Side-chain replacements in a nanobody against an Asticcacaulis response regulatory domain

The nanobody covered a largely helical surface of a response regulatory domain-containing protein from an unclassified Asticcacaulis. Basic and hydrophobic side chains lined one helix, flanked by a strand on one side and by a loop leading into another helix on the other. All structures and binding outcomes described here were computed, not measured.

Target sequence: MTGMEIERSARVLLVEDNRGDAMLTCRAFKRAQRVRHIVVAETGEKGLSILRREDGFDDADRPDIILLDLNLPGIGGHDFLSEVKSDPALRCIPIIVLSSSSARADVVGSYNRHANGYITKPVTIDAYDGIVAKIEDYWFQLMQLPADEAEYH

Starting nanobody: QVQLQESGGGLVQAGGSLRLSCAASGSDFTLDLMGWYRQAPGKQRELVAHSLADGTTDYADSVKGRFTISRDNAKNTVYLQMNSLKPEDTAVYYCNADRLGRNGEVDDYWGQGTQVTVSS

This is the structural model for those sequences.
Amino acid sequence: MTGMEIERSARVLLVEDNRGDAMLTCRAFKRAQRVRHIVVAETGEKGLSILRREDGFDDADRPDIILLDLNLPGIGGHDFLSEVKSDPALRCIPIIVLSSSSARADVVGSYNRHANGYITKPVTIDAYDGIVAKIEDYWFQLMQLPADEAEYH
Amino acid sequence: QVQLQESGGGLVQAGGSLRLSCAASGSDFTLDLMGWYRQAPGKQRELVAHSLADGTTDYADSVKGRFTISRDNAKNTVYLQMNSLKPEDTAVYYCNADRLGRNGEVDDYWGQGTQVTVSS
């Protein structure tokens, strides 16, 4: 029996330090019309603060999925991934890496740290729309996601 | 409060040109994304072109080679030069802008629209 989350829009946390890439990703989701709630964290530390509801984010809603760039200032993307996936309160949240790197070490390293997917960033704006449409079809239409409340186990 | 004001719409014959302008007021910060959408009667609103603050641009396939977007970051103003206009370009053209806020939320702004009519 599938759960019913029909009333609320899907929520995305985008961890991305490049403002241009962040805006292109947000625009693509806005056009696709299923995700109404995107929060951008420009550092891994801010992403963790949002997820933990700390440092002024006391009222932040939990995301349904995380899109993660590996190249972040401060803590790197792999360290962010490990931090979230080792935390029993957070580890159920799917994390899809969206990174300019297609290097084997980065891909393998992400999956070894329990990433739920790895997508190489496109070089064109049209390709951003295509990737976002696939994320929406797979994660928000086909897949069953964890409940958003305080239930993280 | 950011407000967007379009100007430059009007009636033009096919093959002609128009230049749209959109000025943002009510903010002393740079808008991260500015651009143009259009909506013809009975159709969904569609992207025409956008420009990131760093100068990166993109265009809908239907306008590539005919339209040119540009922006003046100091004035928070975006322009759309429309050449070789076709009757299919007839629509209300809306200015749109986005900004990444400090709390991580994306602020989205829209103008009131300006009519472009291309007669055959």
């Amino acid at each position: 029996m599938t759960g019913m989350e029909i009333e609320r829009s899907a929520r995305v946390l985008l961890v991305e330090d490049n403002r241009g890439d962040a805006m292109l990703t947000c625009r693509a989701f806005k056009r696709a019309q299923r995700v109404r709630h995107i929060v951008v964290a420009e550092t891994g530390e801010k992403g963790l603060s949002i997820l933990r509801r700390e440092d002024g984010f006391d009222d932040a809603d939990r995301p349904d999925i995380i899109l993660l760039d590996l190249n972040l200032p401060g803590i790197g993307g792999h360290d962010f991934l490990s931090e979230v996936k080792s935390d029993p309160a957070l580890r159920c949240i799917p994390i899809i890496v969206l990174s300019s790197s297609s290097a084997r070490a980065d891909v393998v390293g992400s999956y070894n740290r329990h990433a739920n997917g790895y997508i190489t960033k496109p070089v064109t704006i049209d390709a951003y729309d295509g990737i976002v449409a696939k994320i929406e079809d797979y994660w928000f239409q086909l897949m069953q996601l964890p409940a958003d409340e305080a239930e993280y186990h | 409060q950011v407000q967007l004001q379009e100007s430059g719409g009007g009636l033009v014959q096919a093959g002609g040109s128009l230049r749209l302008s959109c000025a943002a007021s009510g903010s002393d910060f740079t808008l991260d994304l500015m651009g143009w959408y259009r909506q013809a009667p009975g159709k969904q609103r569609e992207l025409v072109a956008h420009s990131l603050a760093d100068g990166t641009t993109d265009y809908a396939d239907s306008v590539k080679g005919r339209f040119t977007i540009s922006r003046d970051n100091a004035k928070n103003t975006v322009y759309l030069q429309m050449n070789s206009l076709k009757p299919e370009d007839t629509a209300v053209y809306y200015c749109n802008a986005d900004r990444l806020g400090r709390n991580g939320e994306v602020d989205d702004y829209w103008g009131q629209g300006t009519q472009v009519t291309v007669s055959s």

Residues were numbered sequentially along each chain, not by an antibody scheme. Initially, binder D32 formed a salt bridge with target R19, and binder D98 and D108 paired with target K30. Binder L33, H50, L52, D58, L100 and V106 supplied packing. Each round made replacements in the binder and was compared with the parent sequence, the best design up to that point.

In the first round, the R99H+N103D variant appeared in the model to bind more strongly than the parent sequence. In CDR3, R99 had made no steady contact, whereas H99 brushed target R19 and M23. Residue 103 grazed target V39, K46 and F57 both before and after. Lowering the positive charge near a basic surface may have helped, but neither replacement was tested alone. Both were carried forward.

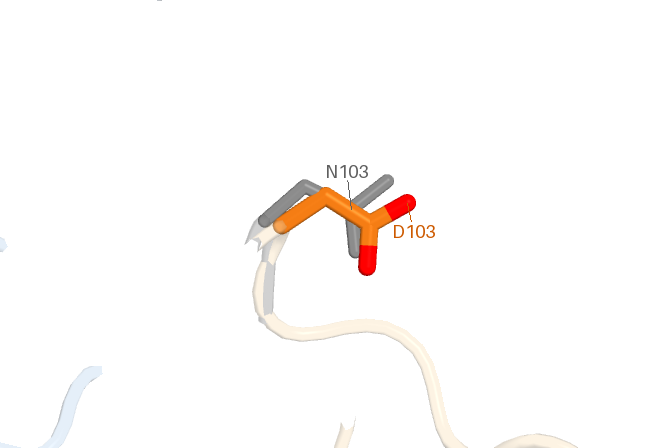
Binder N103D, with no target residue close enough to draw; in close-ups, old side chains are gray, new ones orange and target residues blue. Only one of the repeated predictions is pictured each time, with dashes for its possible hydrogen bonds; only those that persist from model to model count as bonds in the text.

Predicted affinity after D58P+V106S was greatly reduced. In CDR2, P58 still packed against target I125 and removed a like charge near target D126. In CDR3, S106 traded valine's packing on target M23 and C26 for a hydrogen bond to K30, and binder D108 lost its salt bridge. The polar contact may have been a poor substitute for hydrophobic cover, though the proline could also have been responsible.

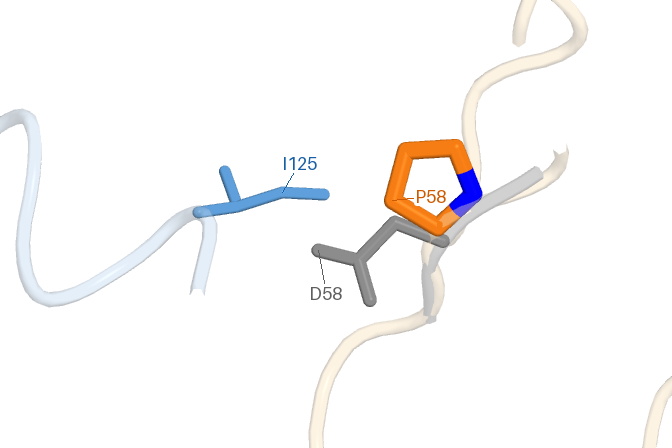
D58P beside target I125, with the old binder laid onto the new pose.

With D32G+D103P, the binder was expected to bind far worse. The variant could not be placed reliably, so its contacts were unknown. Glycine removed the CDR1 carboxylate that had paired with target R19, and proline may have constrained CDR3.

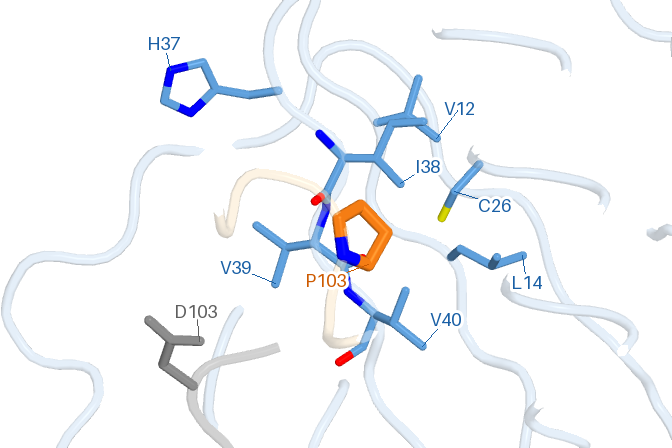
D103P near target C26 and H37 to V40, with the variant laid onto the earlier design's pose.

The computation for L52Y+D108S gave much weaker binding. In CDR2, L52 had rested on target G20 and L24, while the larger tyrosine lay against L24 and I125. In CDR3, S108 lost the salt bridge to target K30 and made no steady contact. This round could not separate the two effects.

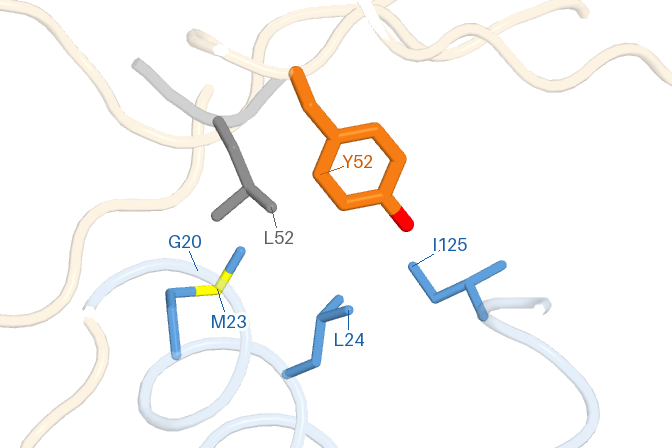
L52Y with target G20, M23, L24 and I125.

The D108E variant seemed, by prediction, to bind more strongly than the parent sequence. The longer glutamate only grazed target K30, giving up the salt bridge, and the pose shifted. Binder L33 gained packing on target M23, D58 on T124 and D98 on R27, while binder L100 lost packing on R19, V40 and E42. The benefit therefore probably came from how the whole binder settled. D108E joined the parent sequence.

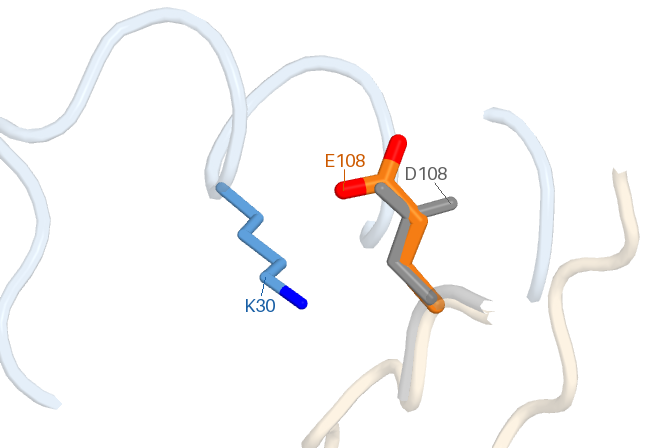
D108E and target K30, with the old binder laid onto the new pose.

Modelled affinity fell after D58V. In the parent sequence, the aspartate packed against target T124 and I125 and hydrogen-bonded to the I125 backbone. Valine, which has no polar side-chain group, kept no steady contact. Those interactions apparently outweighed any repulsion from target D126.

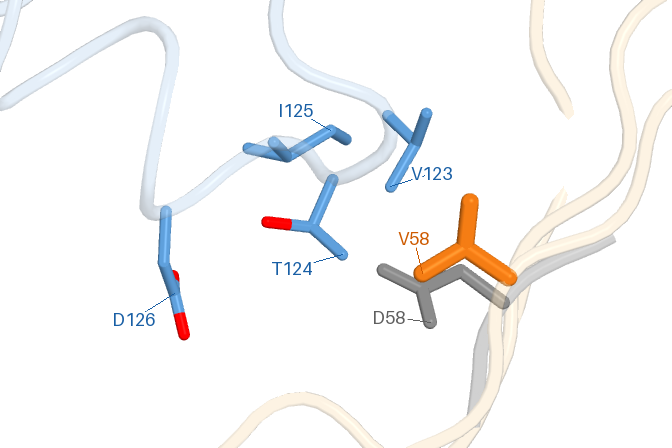
D58V with target V123, T124, I125 and D126.

When L52Y was made alone, the binder was predicted to bind far worse. Leucine had packed on target L24 and I125, whereas tyrosine sat on G20 and L24. Binder D58 lost its T124 packing and its hydrogen bond to I125, and binder D98 no longer packed on R27. The ring was probably too bulky for this site, which could also account for the result of L52Y+D108S.

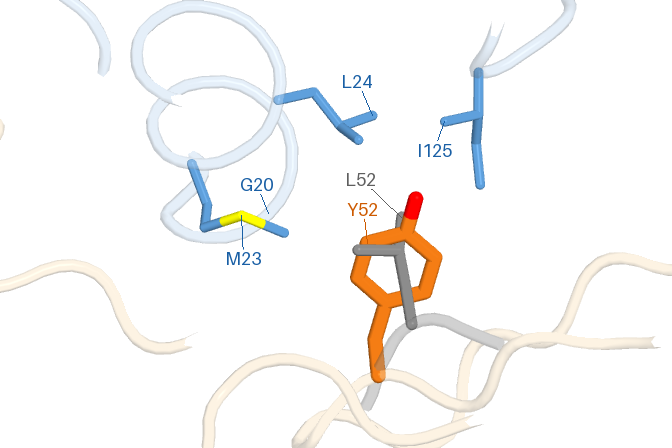
L52Y as a single replacement, with target G20, M23, L24 and I125.

For L33I+G104L, the computed binding was much weaker. In CDR1, isoleucine kept leucine's packing on target M23 and R27 but no longer reached I125. In CDR3, L104 packed on target V40, which glycine had only skimmed. The hydrogen bonds from binder D58 to I125 and from binder H99 to R19 disappeared, suggesting that one or both new shapes disturbed the wider fit.

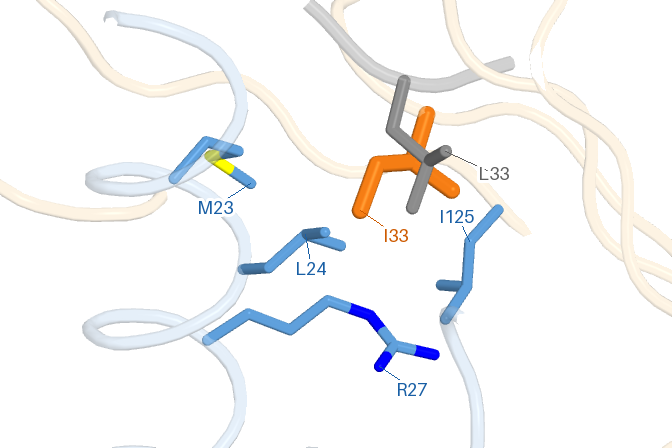
L33I with target M23, L24, R27 and I125.

The D98L+L100M variant appeared in the model to bind less strongly than the parent sequence. L98 packed against target R27 and K30 but could not keep the aspartate's salt bridge to R27. M100 retained the backbone hydrogen bond to target R19 and the contact with M23, but exchanged A22 and C26 for packing on R19, V40 and E42. Binder Y37 and H99 also lost hydrogen bonds. Broader packing apparently did not repay the polar losses.

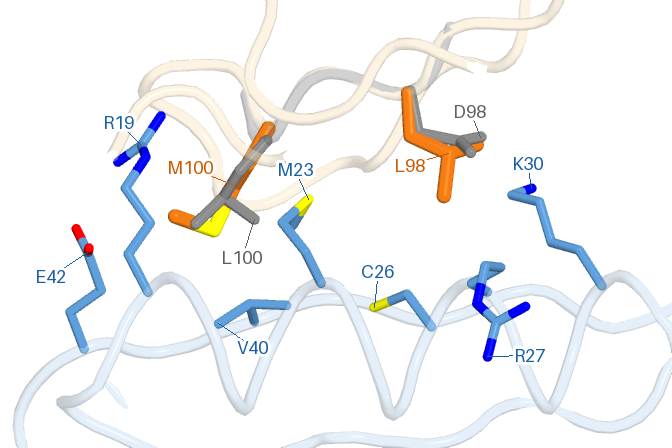
L100M and D98L with target R19, M23, C26, R27, K30, V40 and E42, the old binder laid onto the new pose.

Expected affinity dropped sharply after D32T+L100I. Threonine packed on target R19 and M23 but lacked the charge for the R19 salt bridge. I100 kept target A22 and M23 and touched V40 instead of C26. The pose shifted, and binder H99 lost its hydrogen bond to R19. The missing charge, the branching near the CDR3 backbone, or both may have been at fault.

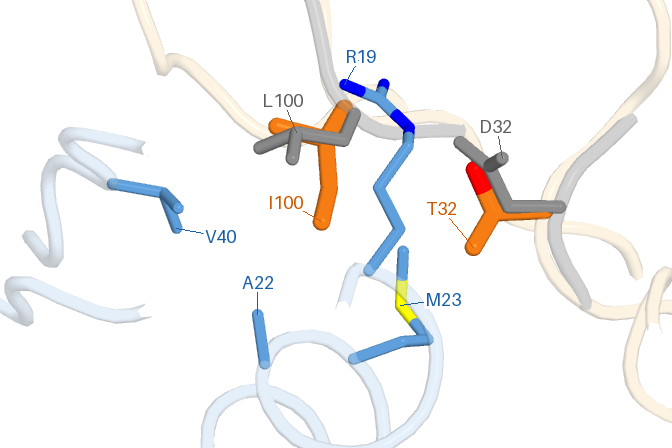
L100I and D32T with target R19, A22, M23 and V40, the old binder laid onto the new pose.

With L100F, the binder was predicted to bind worse. Phenylalanine preserved leucine's contacts with target A22, M23 and C26 and added packing on R19, while binder E108 gained a salt bridge to target R31. However, the hydrogen bond from binder H99 to R19 was lost. The ring may have crowded that arginine, although the contacts did not fully explain the decline.

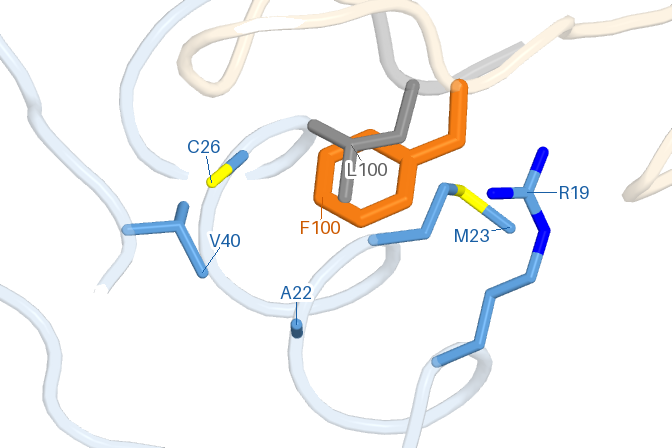
L100F with target R19, A22, M23, C26 and V40.

The computation for D54S+D98E gave tighter binding. Residue 54, in CDR2, made no steady contact in either form. E98 kept the aspartate's packing and salt bridge with target R27. Binder V106 gained packing on target M23, while binder Y37 lost its hydrogen bond to R27. A longer acid may have suited R27, but the contacts changed little and neither replacement could be credited alone. Both entered the parent sequence.

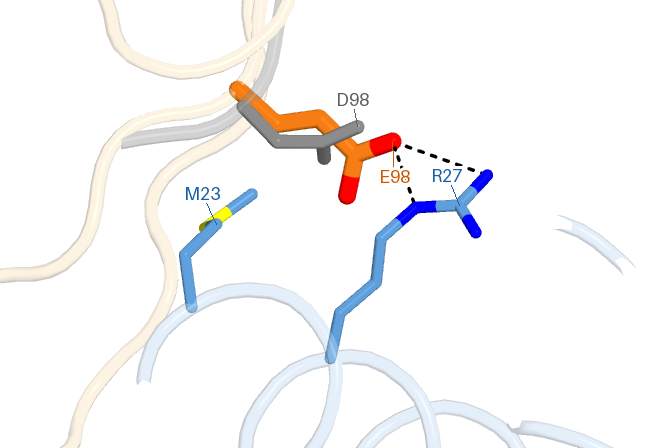
D98E with target M23 and R27.

The D32P+E108P variant seemed, by prediction, to bind far less strongly than the parent sequence. P32 lost the salt bridge to target R19 and only brushed M23, and binder H99 again lost its hydrogen bond to R19. P108 grazed target K30, as glutamate had. The damage around R19 was a plausible cause, though either proline could have strained its loop.

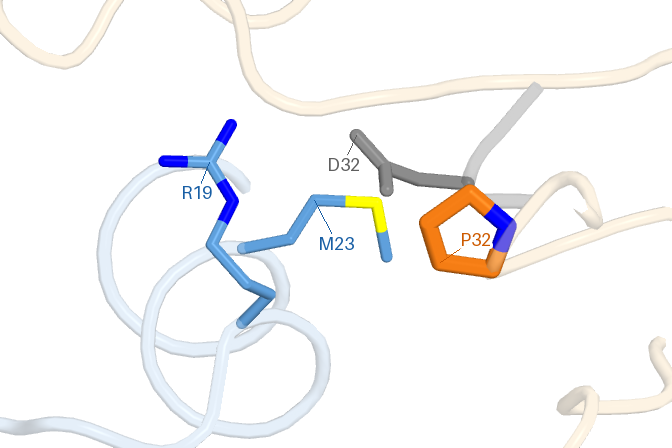
D32P with target R19 and M23.

Modelled affinity was reduced after D58I+H99F. Isoleucine kept packing on target I125 but lost T124 and the aspartate's hydrogen bonds to the backbone of I125 and D126. Phenylalanine could not reproduce histidine's hydrogen bond to target R19, and touched R19 and M23 only lightly. As with D58V, nonpolar side chains seemed poor substitutes for hydrogen-bonding ones.

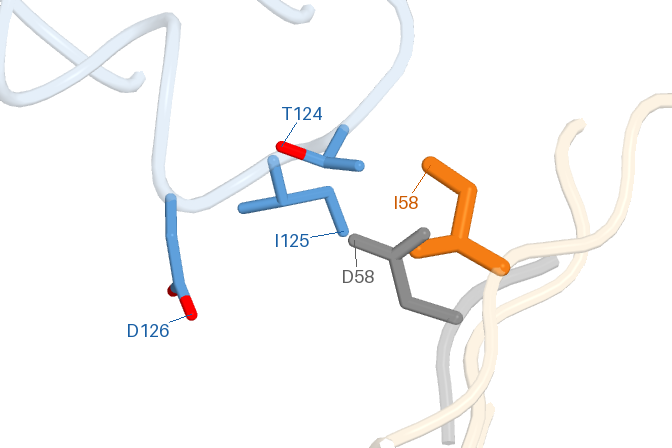
D58I with target T124, I125 and D126.

Given D32E+L100G, the binder was expected to bind worse. E32 preserved both the salt bridge to target R19 and the packing on M23. G100 lost the packing on target A22, M23 and C26, along with the backbone hydrogen bond to R19. Removal of the leucine was thus the likelier cause.

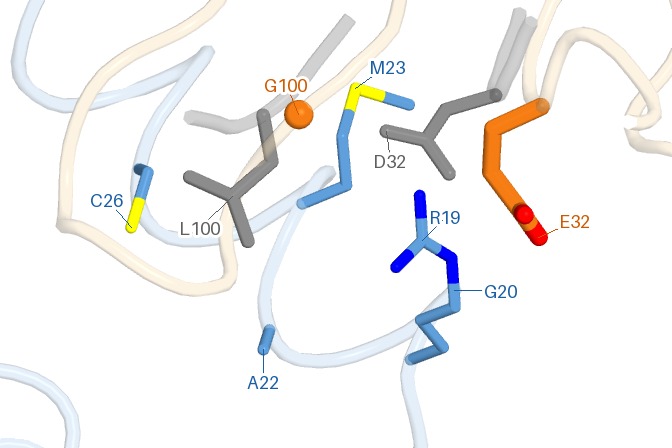
D32E and L100G with target R19, G20, A22, M23 and C26.

For D28T+G101R, the computed binding was essentially unaltered. Neither residue 28 in CDR1 nor residue 101 in CDR3 contacted the target steadily before or after, which probably explained the tolerance. Binder V106 lost its packing on target R27, and the parent sequence was retained.

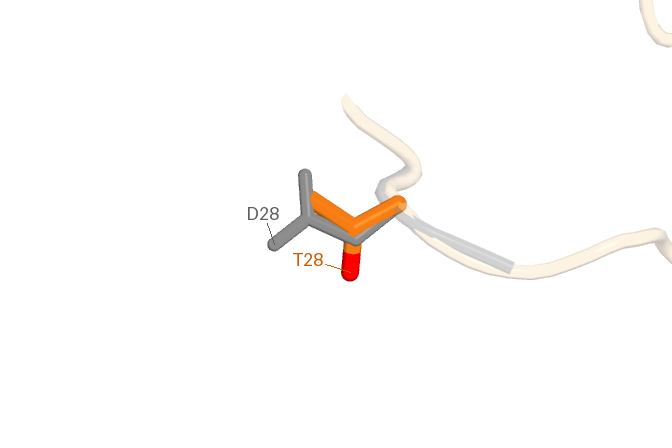
D28T, with no target residue close enough to draw.

The H50E+L52V variant appeared in the model to bind less strongly than the parent sequence. In CDR2, E50 kept histidine's packing on target I125 and added a salt bridge to R27. V52 touched target G20 and I125 as well as the L24 that leucine had covered. These apparent gains did not explain the outcome.

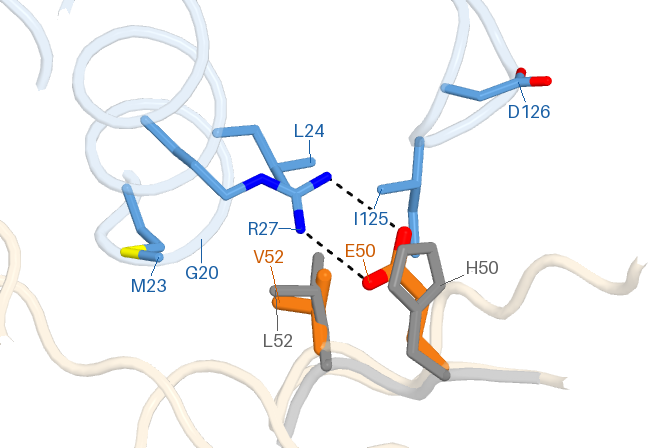
L52V and H50E with target G20, M23, L24, R27, I125 and D126.

The best design overall carried D54S+D98E+R99H+N103D+D108E. It was predicted to bind far more strongly than the starting nanobody, with a confidently modelled interface.

Final nanobody: QVQLQESGGGLVQAGGSLRLSCAASGSDFTLDLMGWYRQAPGKQRELVAHSLASGTTDYADSVKGRFTISRDNAKNTVYLQMNSLKPEDTAVYYCNAEHLGRDGEVDEYWGQGTQVTVSS

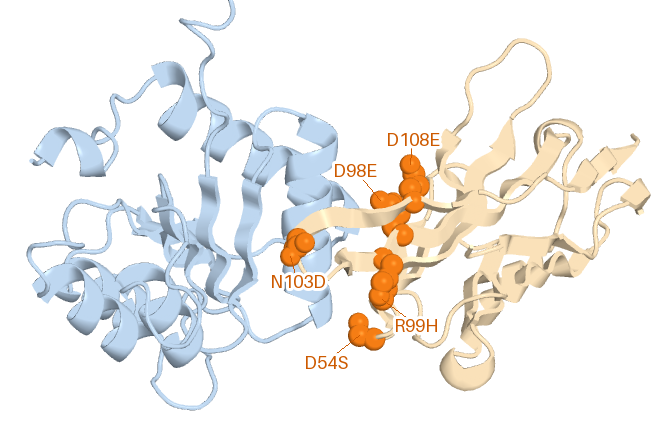
The final complex, with the target pale blue, the binder pale orange and side chains that differ from the start as orange spheres.

The predictions favored a binder that covered the hydrophobic part of the target helix with aliphatic side chains and met its arginines with polar ones. Binder L33, L100 and V106 shared target M23, with L100 also covering A22 and C26, while binder L52 sat on L24 and H50 on I125. Target R19 was best served by an acid at binder position 32 and a hydrogen-bonding histidine at 99, and target R27 by an acid at 98, finally glutamate. Aspartate was favored at 58 for its hydrogen bonds to the target backbone, despite nearby D126. Glutamate was favored over aspartate at 108, even without a salt bridge to K30.

The predictions argued against aromatic rings at 52 and 100 and valine at 58. Less directly, because the replacements came in pairs, they disfavored removing the charge at 32 or 98, shrinking 100 or 106, and introducing proline at the positions tried. Added contacts alone did not signal better predicted binding, particularly when the hydrogen bonds of D58 or H99 were lost.